# Designing a minibinder for the gamma subunit of methylmalonyl-CoA decarboxylase

How can a small helical protein grip a surface made of strands and loops, where nonpolar side chains lie among exposed backbone groups and positive charges? It has to cover the nonpolar parts without stranding polar groups that lose their water. That is the problem posed by this site on the gamma subunit of a bacterial methylmalonyl-CoA decarboxylase.

Target sequence: MSHALPKNLRTIVSSPLPGKVLNILAQEGEYVQEGQSVFIIESMKMIHELQVRKPGKLQEVRVKIGDVVVANNQLATIE

Starting binder, 90 residues: SSPPSSMVPTREDAEEMSDEELEEEARPWLELVADFRQAEEAERRGEPPLNGVPAGFTAEDYRASYELQRDTHAMVREVLEARRAARAAQ

Predicted structure:
């Protein structure tokens, strides 16, 4: 019998839209709070501040400023 | 029509929302589906996307976008509808 990993061990943070990363407002290893803007993307002719939904430590940042991302692209994890 | 301002919600995120929050979450995801479906079709014809959808993506990227949007909307609606069904059964 295996138990599922606890839900709060790791959350994959995904982009809701295709677009271009304009800025990253937190560093890997930094604790982020619910509602904190971490990624800024340009999409739909607008600038979107992507807010995290749960607090935790920002890890495994997989994108850099200037990167083009597709929808559901993994941006980072939060643990 | 405003695009989502938060990262893709998980089911756990949706289950923590109120009924009103779920209604507000669902609306923008559904509104995007048609725009990205049009973008896939336009790309397959060699035409630019409309309605502010970013150009320069493949048809498969646009399809993946509206599939995400459709599936996210469906998940949020499912959480809300399950709550309504549970209350109606009381």
């Amino acid at each position: 019998m295996s138990h599922a990993l606890p839900k709060n061990l790791r959350t994959i943070v995904s982009s809701p839209l295709p677009g271009k990363v304009l800025n990253i407002l937190a560093q890997e290893g930094e604790y982020v709070q619910e509602g904190q803007s971490v990624f800024i993307i340009e999409s739909m002719k607008m600038i979107h501040e992507l807010q995290v939904r749960k607090p935790g430590k920002l890890q495994e940042v997989r994108v850099k400023i200037g990167d083009v991302v597709v929808a559901n692209n993994q941006l980072a994890t939060i643990e | 029509s405003s695009p989502p301002s938060s990262m893709v919600p998980t089911r756990e995120d949706a289950e923590e929302m109120s009924d009103e929050e779920l209604e507000e979450e669902a609306r923008p995801w559904l509104e995007l589906v048609a725009d990205f479906r049009q973008a896939e079709e336009a790309e397959r014809r060699g035409e630019p996307p409309l309605n502010g959808v970013p150009a320069g993506f493949t048809a498969e990227d646009y399809r993946a976008s509206y599939e995400l949007q459709r599936d996210t909307h469906a998940m949020v609606r499912e959480v809300l509808e399950a709550r309504r069904a549970a209350r109606a059964a009381q």

All structures and effects described here come from a structure prediction model, and no binding has been measured. Each trial mutates the best design so far, called the reference, and is compared with it.

## The first and second helices

What does L32I do in the binder's second helix, where Leu32 only grazes the target's Leu17 and Met44?

The variant ranks far worse, and the model cannot place it on the target with confidence. Isoleucine branches right next to the backbone, which may suit this helical position poorly, but there are no reliable contacts to check that against. The starting design remains the reference.

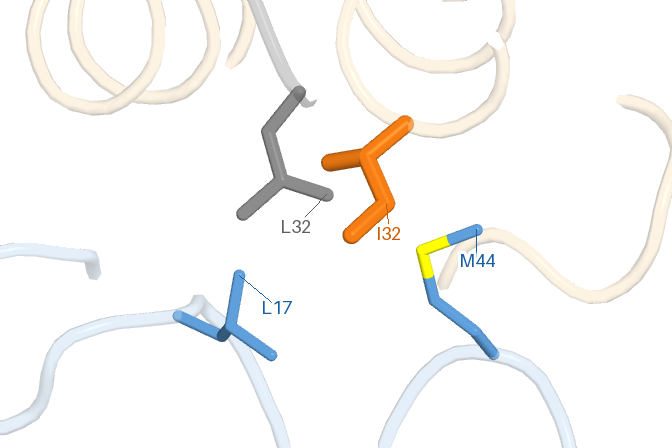
L32I beside the target's Leu17 and Met44, with the old side chain in gray, the new one in orange and target residues in blue. These views use one predicted model apiece and draw its polar contacts as dashes; the description keeps to bonds found in a majority of the models.

How does E16W fare in the first helix, where the binder's Glu16 makes marginal contact with the target's Lys54?

Predicted binding is weaker, and the mutation is dropped. Trp16 finds no lasting partner on the target, although the binder's Gly52 gains a backbone hydrogen bond with the target's Met44. The likely cost is giving up a negative charge near a lysine for a large ring with nowhere to bury itself.

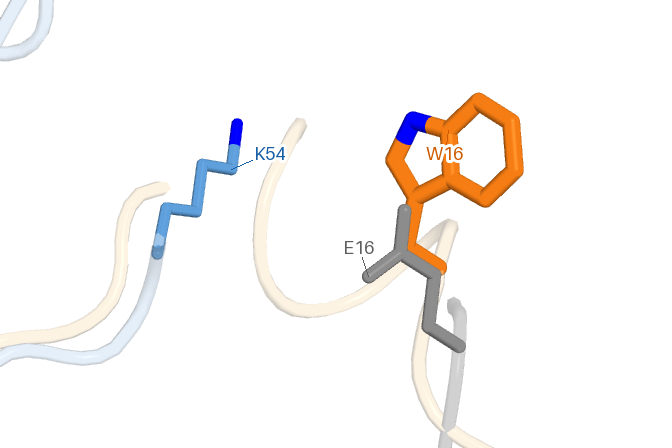
E16W with the target's Lys54.

What about L32Y, which puts an aromatic ring in place of the leucine that brushes the target's Leu17 and Met44?

This design ranks better and becomes the reference. Tyr32 rests against both target residues, suggesting that its longer reach fills space that leucine leaves open. Elsewhere, the binder's Gly52 gains a backbone hydrogen bond with the target's Lys45, while its Phe57 and Ser65 meet the target's Val69 and Pro18, respectively. The whole binder may be seated more closely.

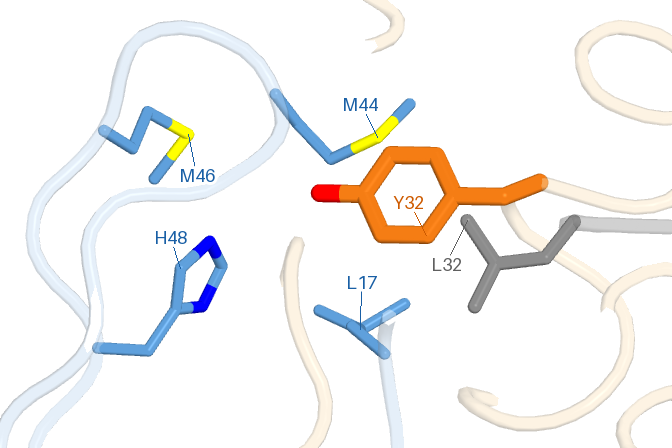
L32Y with the target's Leu17, Met44, Met46 and His48.

## The N-terminal tail and the long loop

What happens with M7F in the binder's tail? Met7 lies against the target's Val13, Phe39, Leu50, Gln51 and Val52, and its backbone hydrogen-bonds with Gln51 and Arg53.

Predicted affinity is far lower, with no dependable bound arrangement, so Met7 stays. A rigid ring may be harder to accommodate than flexible methionine in this particular design, but without a structure to trust, the cause remains unknown.

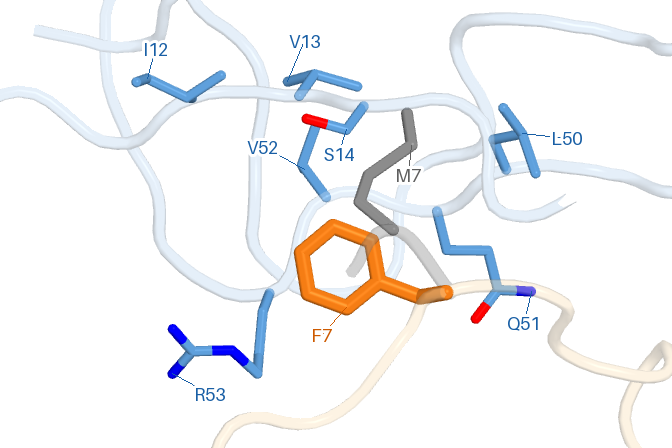
M7F among the target's Ile12, Val13, Ser14, Leu50, Gln51, Val52 and Arg53.

Does L50K matter, given that the binder's Leu50, in the long loop between the second and third helices, has no persistent contact with the target?

Predicted binding is essentially unchanged, and the reference keeps its leucine. Lys50 also stays clear of the target, which probably explains why a nonpolar and a charged side chain serve about equally well.

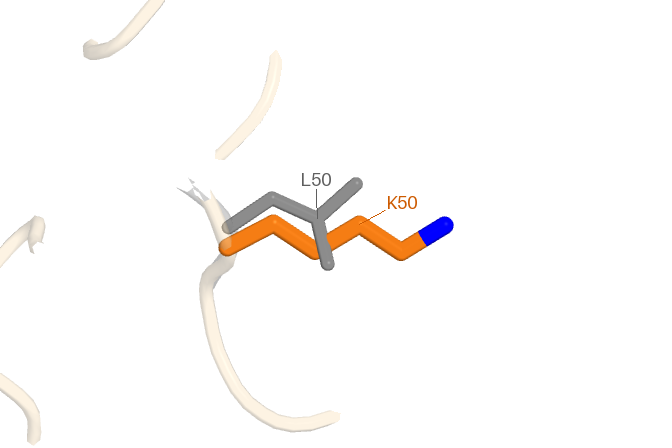
L50K, with no target residue near enough to be drawn.

## The third helix and its neighbors at the interface

What comes of S5H/Q69M? In the tail, Ser5 pairs its backbone with that of the target's Gln51, and in the third helix, Gln69 hydrogen-bonds to the backbone of the target's Pro16.

The pair ranks worse and is set aside. His5 keeps the backbone pairing, whereas Met69 exchanges the hydrogen bond for nonpolar contact with the target's Leu17. The binder's Asp35 comes against the target's Met44, and its Gly52 loses the bond to Lys45. Removing a polar partner from the Pro16 backbone is a plausible cost, though the two mutations cannot be judged separately.

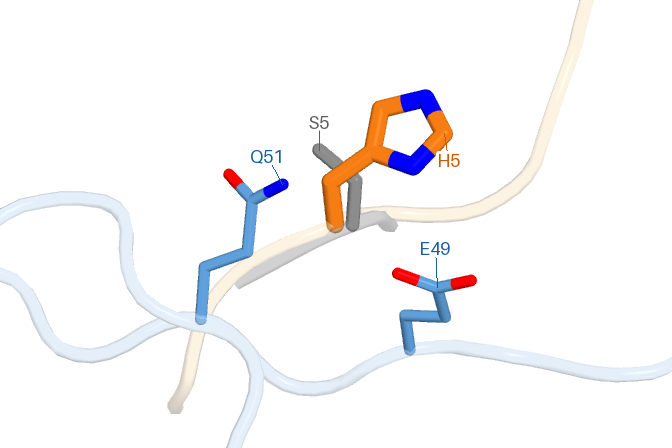
S5H with the target's Glu49 and Gln51.

How does S65A/Q69N compare, when the binder's Ser65 sits against the target's Pro18 and its Gln69 bonds to the backbone of Pro16?

Predicted binding is stronger, and both mutations join L32Y in the reference. Ala65 still touches Pro18, and Asn69 keeps the hydrogen bond. Alanine favors helices and suits a nonpolar proline ring, while the shorter asparagine has less flexibility to lose on binding, so either or both could be responsible. The gain comes even though the binder's Pro3 leaves the target's Met46 and His48, and its Met7 leaves Phe39.

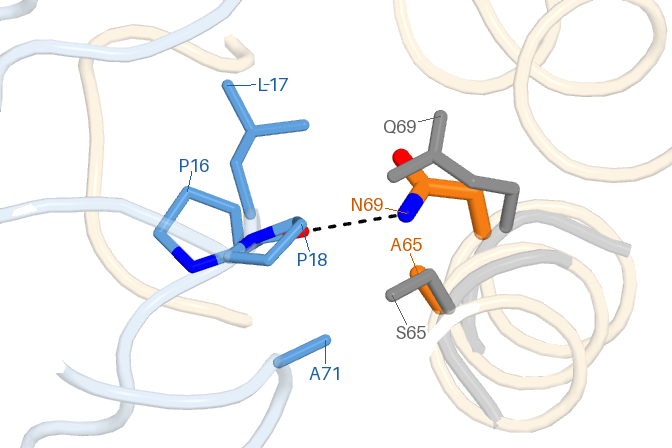
S65A/Q69N with the target's Pro16, Leu17, Pro18 and Ala71.

What is the effect of F57T/N69Q? Phe57, in the binder's long loop, covers the target's Pro18, Val68, Val69 and Val70, while Asn69 holds the bond to the Pro16 backbone.

Predicted binding is reduced, and neither mutation is kept. Thr57 merely skims Val68, and Gln69 only brushes Pro16 and Leu17. Threonine is probably too small to cover the valine patch, although the lost hydrogen bond may matter too. The tail adds contacts with the target's His48, Pro16 and Ser14, apparently too little to compensate.

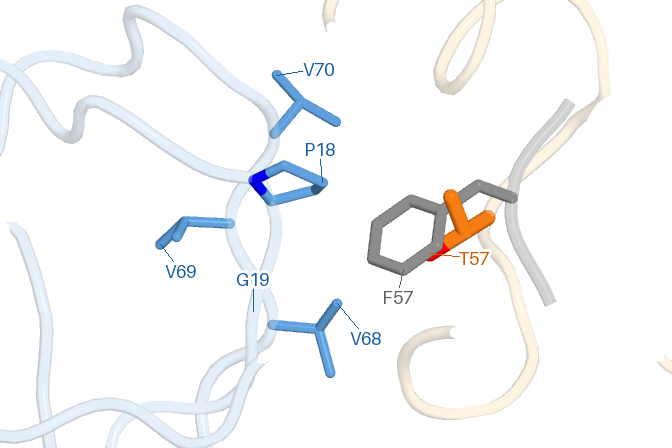
F57T with the target's Pro18, Gly19, Val68, Val69 and Val70.

And D61I/N69Y, both in the third helix, where Asp61 leans on the target's Val70 and Asn69 bonds to the Pro16 backbone?

The design ranks far worse and is discarded, with the model unsure how it would dock. Tyrosine may be too bulky for the space that an amide fills, or branched isoleucine may disturb the helix. No contacts are available to distinguish these explanations.

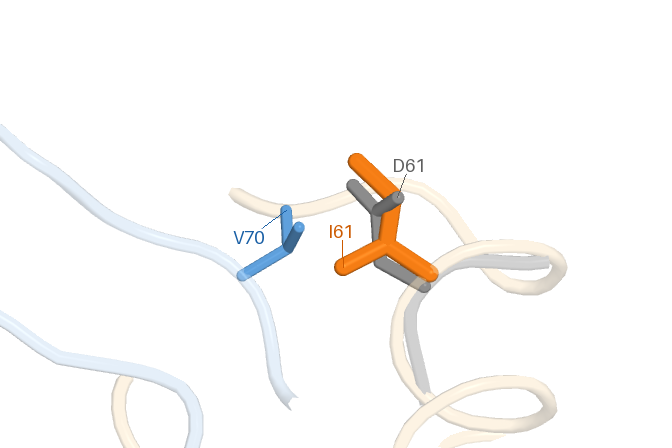
D61I near the target's Val70, with the variant laid onto the earlier design's pose.

What follows from G52A/L68H? The binder's Gly52 makes backbone hydrogen bonds with the target's Met44 and Lys45, and its Leu68 nestles against Pro16, Ala71 and Asn72.

Predicted affinity is much lower, so the reference stands. Ala52 touches Lys45 but loses the backbone bonds, His68 reaches only Asn72, and the binder's Phe57 slips off Val69. Glycine may allow a loop shape that alanine resists, and polar histidine is probably a poorer cover for proline and alanine than leucine is. Either could account for the drop.

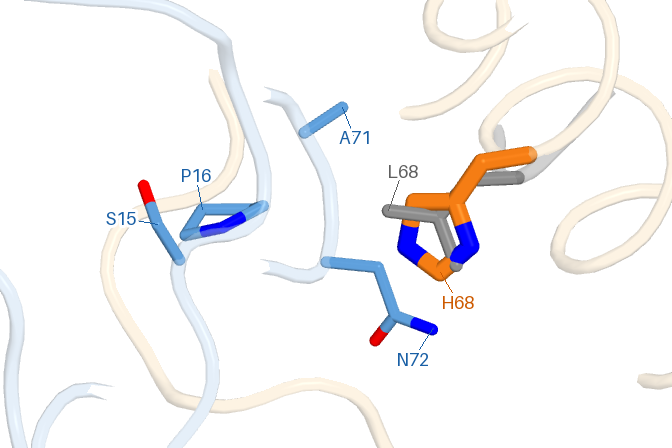
L68H with the target's Ser15, Pro16, Ala71 and Asn72.

## Around the target's Arg53 and the Pro16 to Pro18 loop

How does the binder respond to M7R/F57L? Met7 now contacts the target's Val13, Val52 and Arg53, with a backbone bond to Arg53, and Phe57 spans Pro18 and Val68 through Val70.

Predicted binding is far weaker, and both mutations are dropped. Arg7 keeps the backbone bond and touches Thr11, Val13 and Arg53, but it leaves Val52 and brings its positive charge close to that of Arg53. Leu57 retains only Pro18 and Val70. Charge repulsion and a less covered valine patch could both contribute, despite a new hydrogen bond from the binder's Ser6 to the backbone of the target's Gln51.

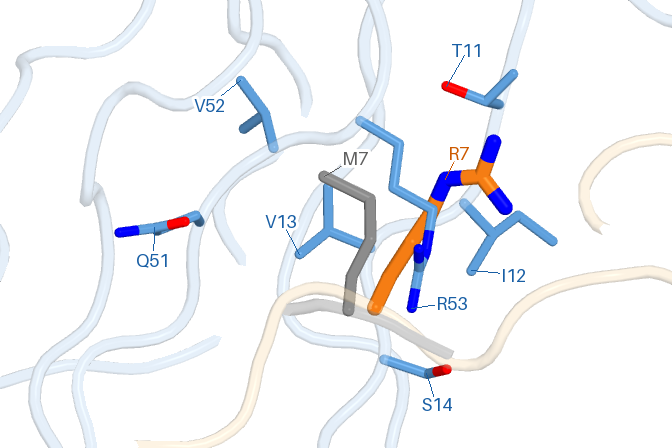
M7R with the target's Thr11, Ile12, Val13, Ser14, Gln51, Val52 and Arg53.

What if Y32F/F36Y moves a hydroxyl group from one ring of the second helix to the other? Both Tyr32 and Phe36 contact the target's Leu17 and Met44, and Phe36 also meets Pro18.

The swap ranks far worse and is not retained. Phe32 keeps Met44, and Tyr36 keeps Pro18 and Met44, but both lose Leu17, and the binder's Phe57 loses Val69. The rings seem not to be interchangeable, though it is unclear whether removing one hydroxyl or adding the other costs more.

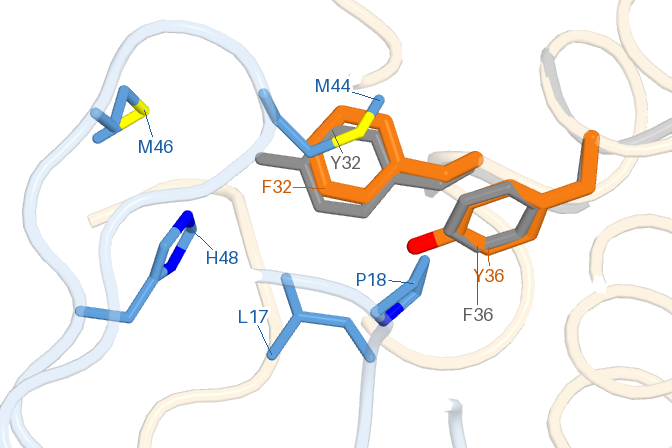
Y32F/F36Y with the target's Leu17, Pro18, Met44, Met46 and His48.

What does F36S do on its own, replacing the ring that lies across the target's Leu17, Pro18 and Met44?

Predicted binding is greatly reduced, so Phe36 stays. Ser36 hardly reaches Leu17 and Met44, and a small polar group probably leaves this nonpolar patch poorly covered. The rest of the interface shifts: the binder's Tyr32, Phe57 and Tyr62 pick up the target's Pro16, Gly19 and Pro18, respectively, while its Ser5 lets go of Gln51 and its Val8 leaves Ser14 and Pro16.

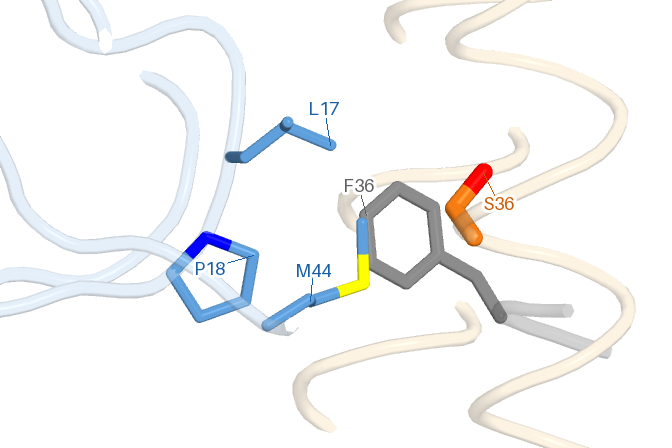
F36S with the target's Leu17, Pro18 and Met44.

How does M7F behave now that the reference includes S65A/Q69N, with Met7 against the target's Val13, Val52 and Arg53?

It ranks about the same as the reference, which keeps Met7. Phe7 contacts the target's Val13, Phe39, Leu50, Gln51, Val52 and Leu75 and preserves the backbone bond to Arg53. The binder's Ser6 gains hydrogen bonds with Gln51 and Arg53, and its Val8 gains one with Ser14. The contacts do not explain why this wider footprint brings no advantage. Since the same mutation ranks far worse in the earlier reference, its predicted effect appears to depend on the rest of the binder.

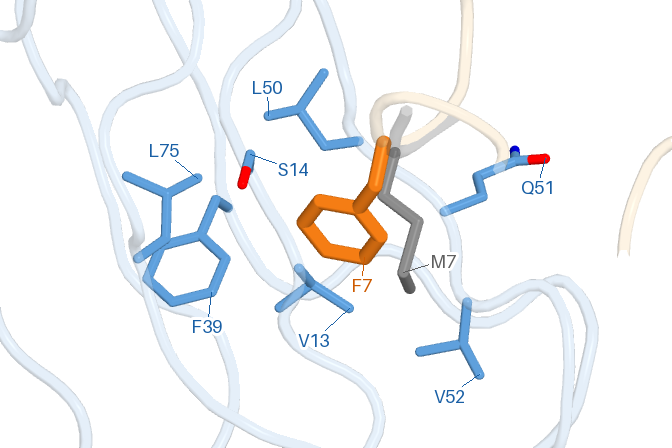
M7F with the target's Val13, Ser14, Phe39, Leu50, Gln51, Val52 and Leu75.

What about V8L, one step along the tail, where Val8 rests on the target's Ser14 and Pro16?

Predicted affinity is lower, and valine is retained. Leu8 keeps Pro16 but loses Ser14, and the binder's Phe57 parts from Val69. Compact, branched valine favors an extended backbone and may fit better alongside the target's strand.

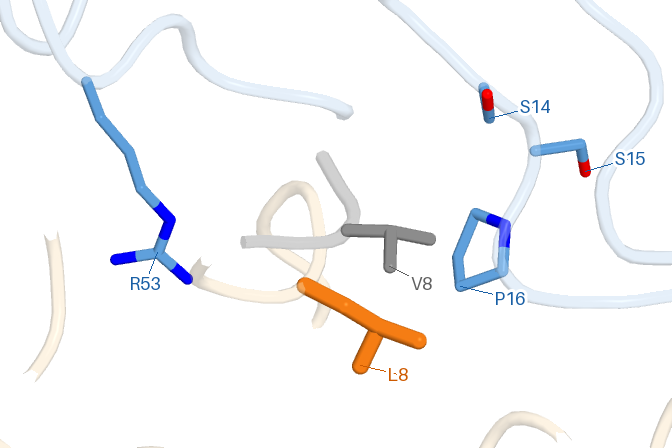
V8L with the target's Ser14, Ser15, Pro16 and Arg53.

What results from F36I, which puts a branched aliphatic side chain where Phe36 touches the target's Leu17, Pro18 and Met44?

Predicted binding is much weaker, and the reference is unchanged. Ile36 reaches only Met44. Together with the serine result, this suggests that the position needs the breadth of a phenyl ring, and that nonpolar character alone is insufficient.

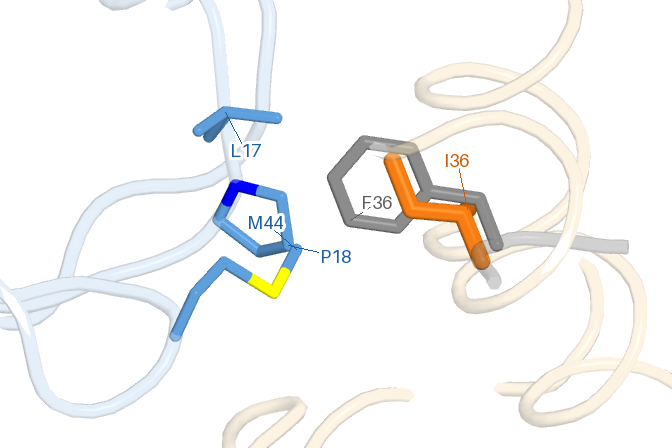
F36I with the target's Leu17, Pro18 and Met44.

## The resulting interface

Which design comes out best? It carries L32Y/S65A/Q69N, ranks far better than the start, and has a confidently predicted interface.

Its sequence: SSPPSSMVPTREDAEEMSDEELEEEARPWLEYVADFRQAEEAERRGEPPLNGVPAGFTAEDYRAAYELNRDTHAMVREVLEARRAARAAQ

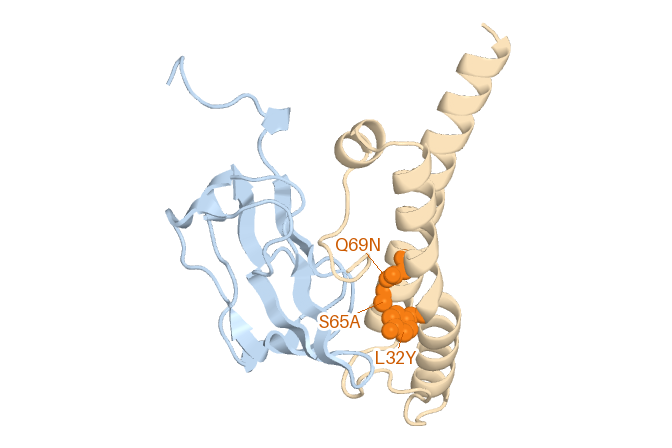
The whole final complex, with the target in pale blue, the binder in pale orange and side chains that differ from the start as orange spheres.

What does this target want from a binder?

The predictions favor close-fitting cover for the target's Pro16, Leu17, Pro18 and Met44, with the clearest support for tyrosine at binder position 32 and phenylalanine at 36. They also favor a small Ala65 against Pro18 together with a short amide, Asn69, bonded to the Pro16 backbone. Evidence from paired mutations points to keeping Phe57 over the target's Val68 through Val70, Leu68 against Pro16 and Ala71, and Gly52 for backbone bonds with Met44 and Lys45.

In the binder's tail, the predictions favor valine at position 8 and a nonpolar residue at 7, where methionine is more dependable than phenylalanine. The binder's Asp13, Glu16 and Glu25 form modelled salt bridges with the target's Lys54 and Arg53, although only Glu16 is put to the test.

The changes to avoid are isoleucine at binder position 32, a smaller side chain at 36 and tryptophan at 16. Less certainly, the predictions also argue against shrinking Phe57, losing the amide at 69, swapping the rings at 32 and 36, or placing a positive charge beside the target's Arg53.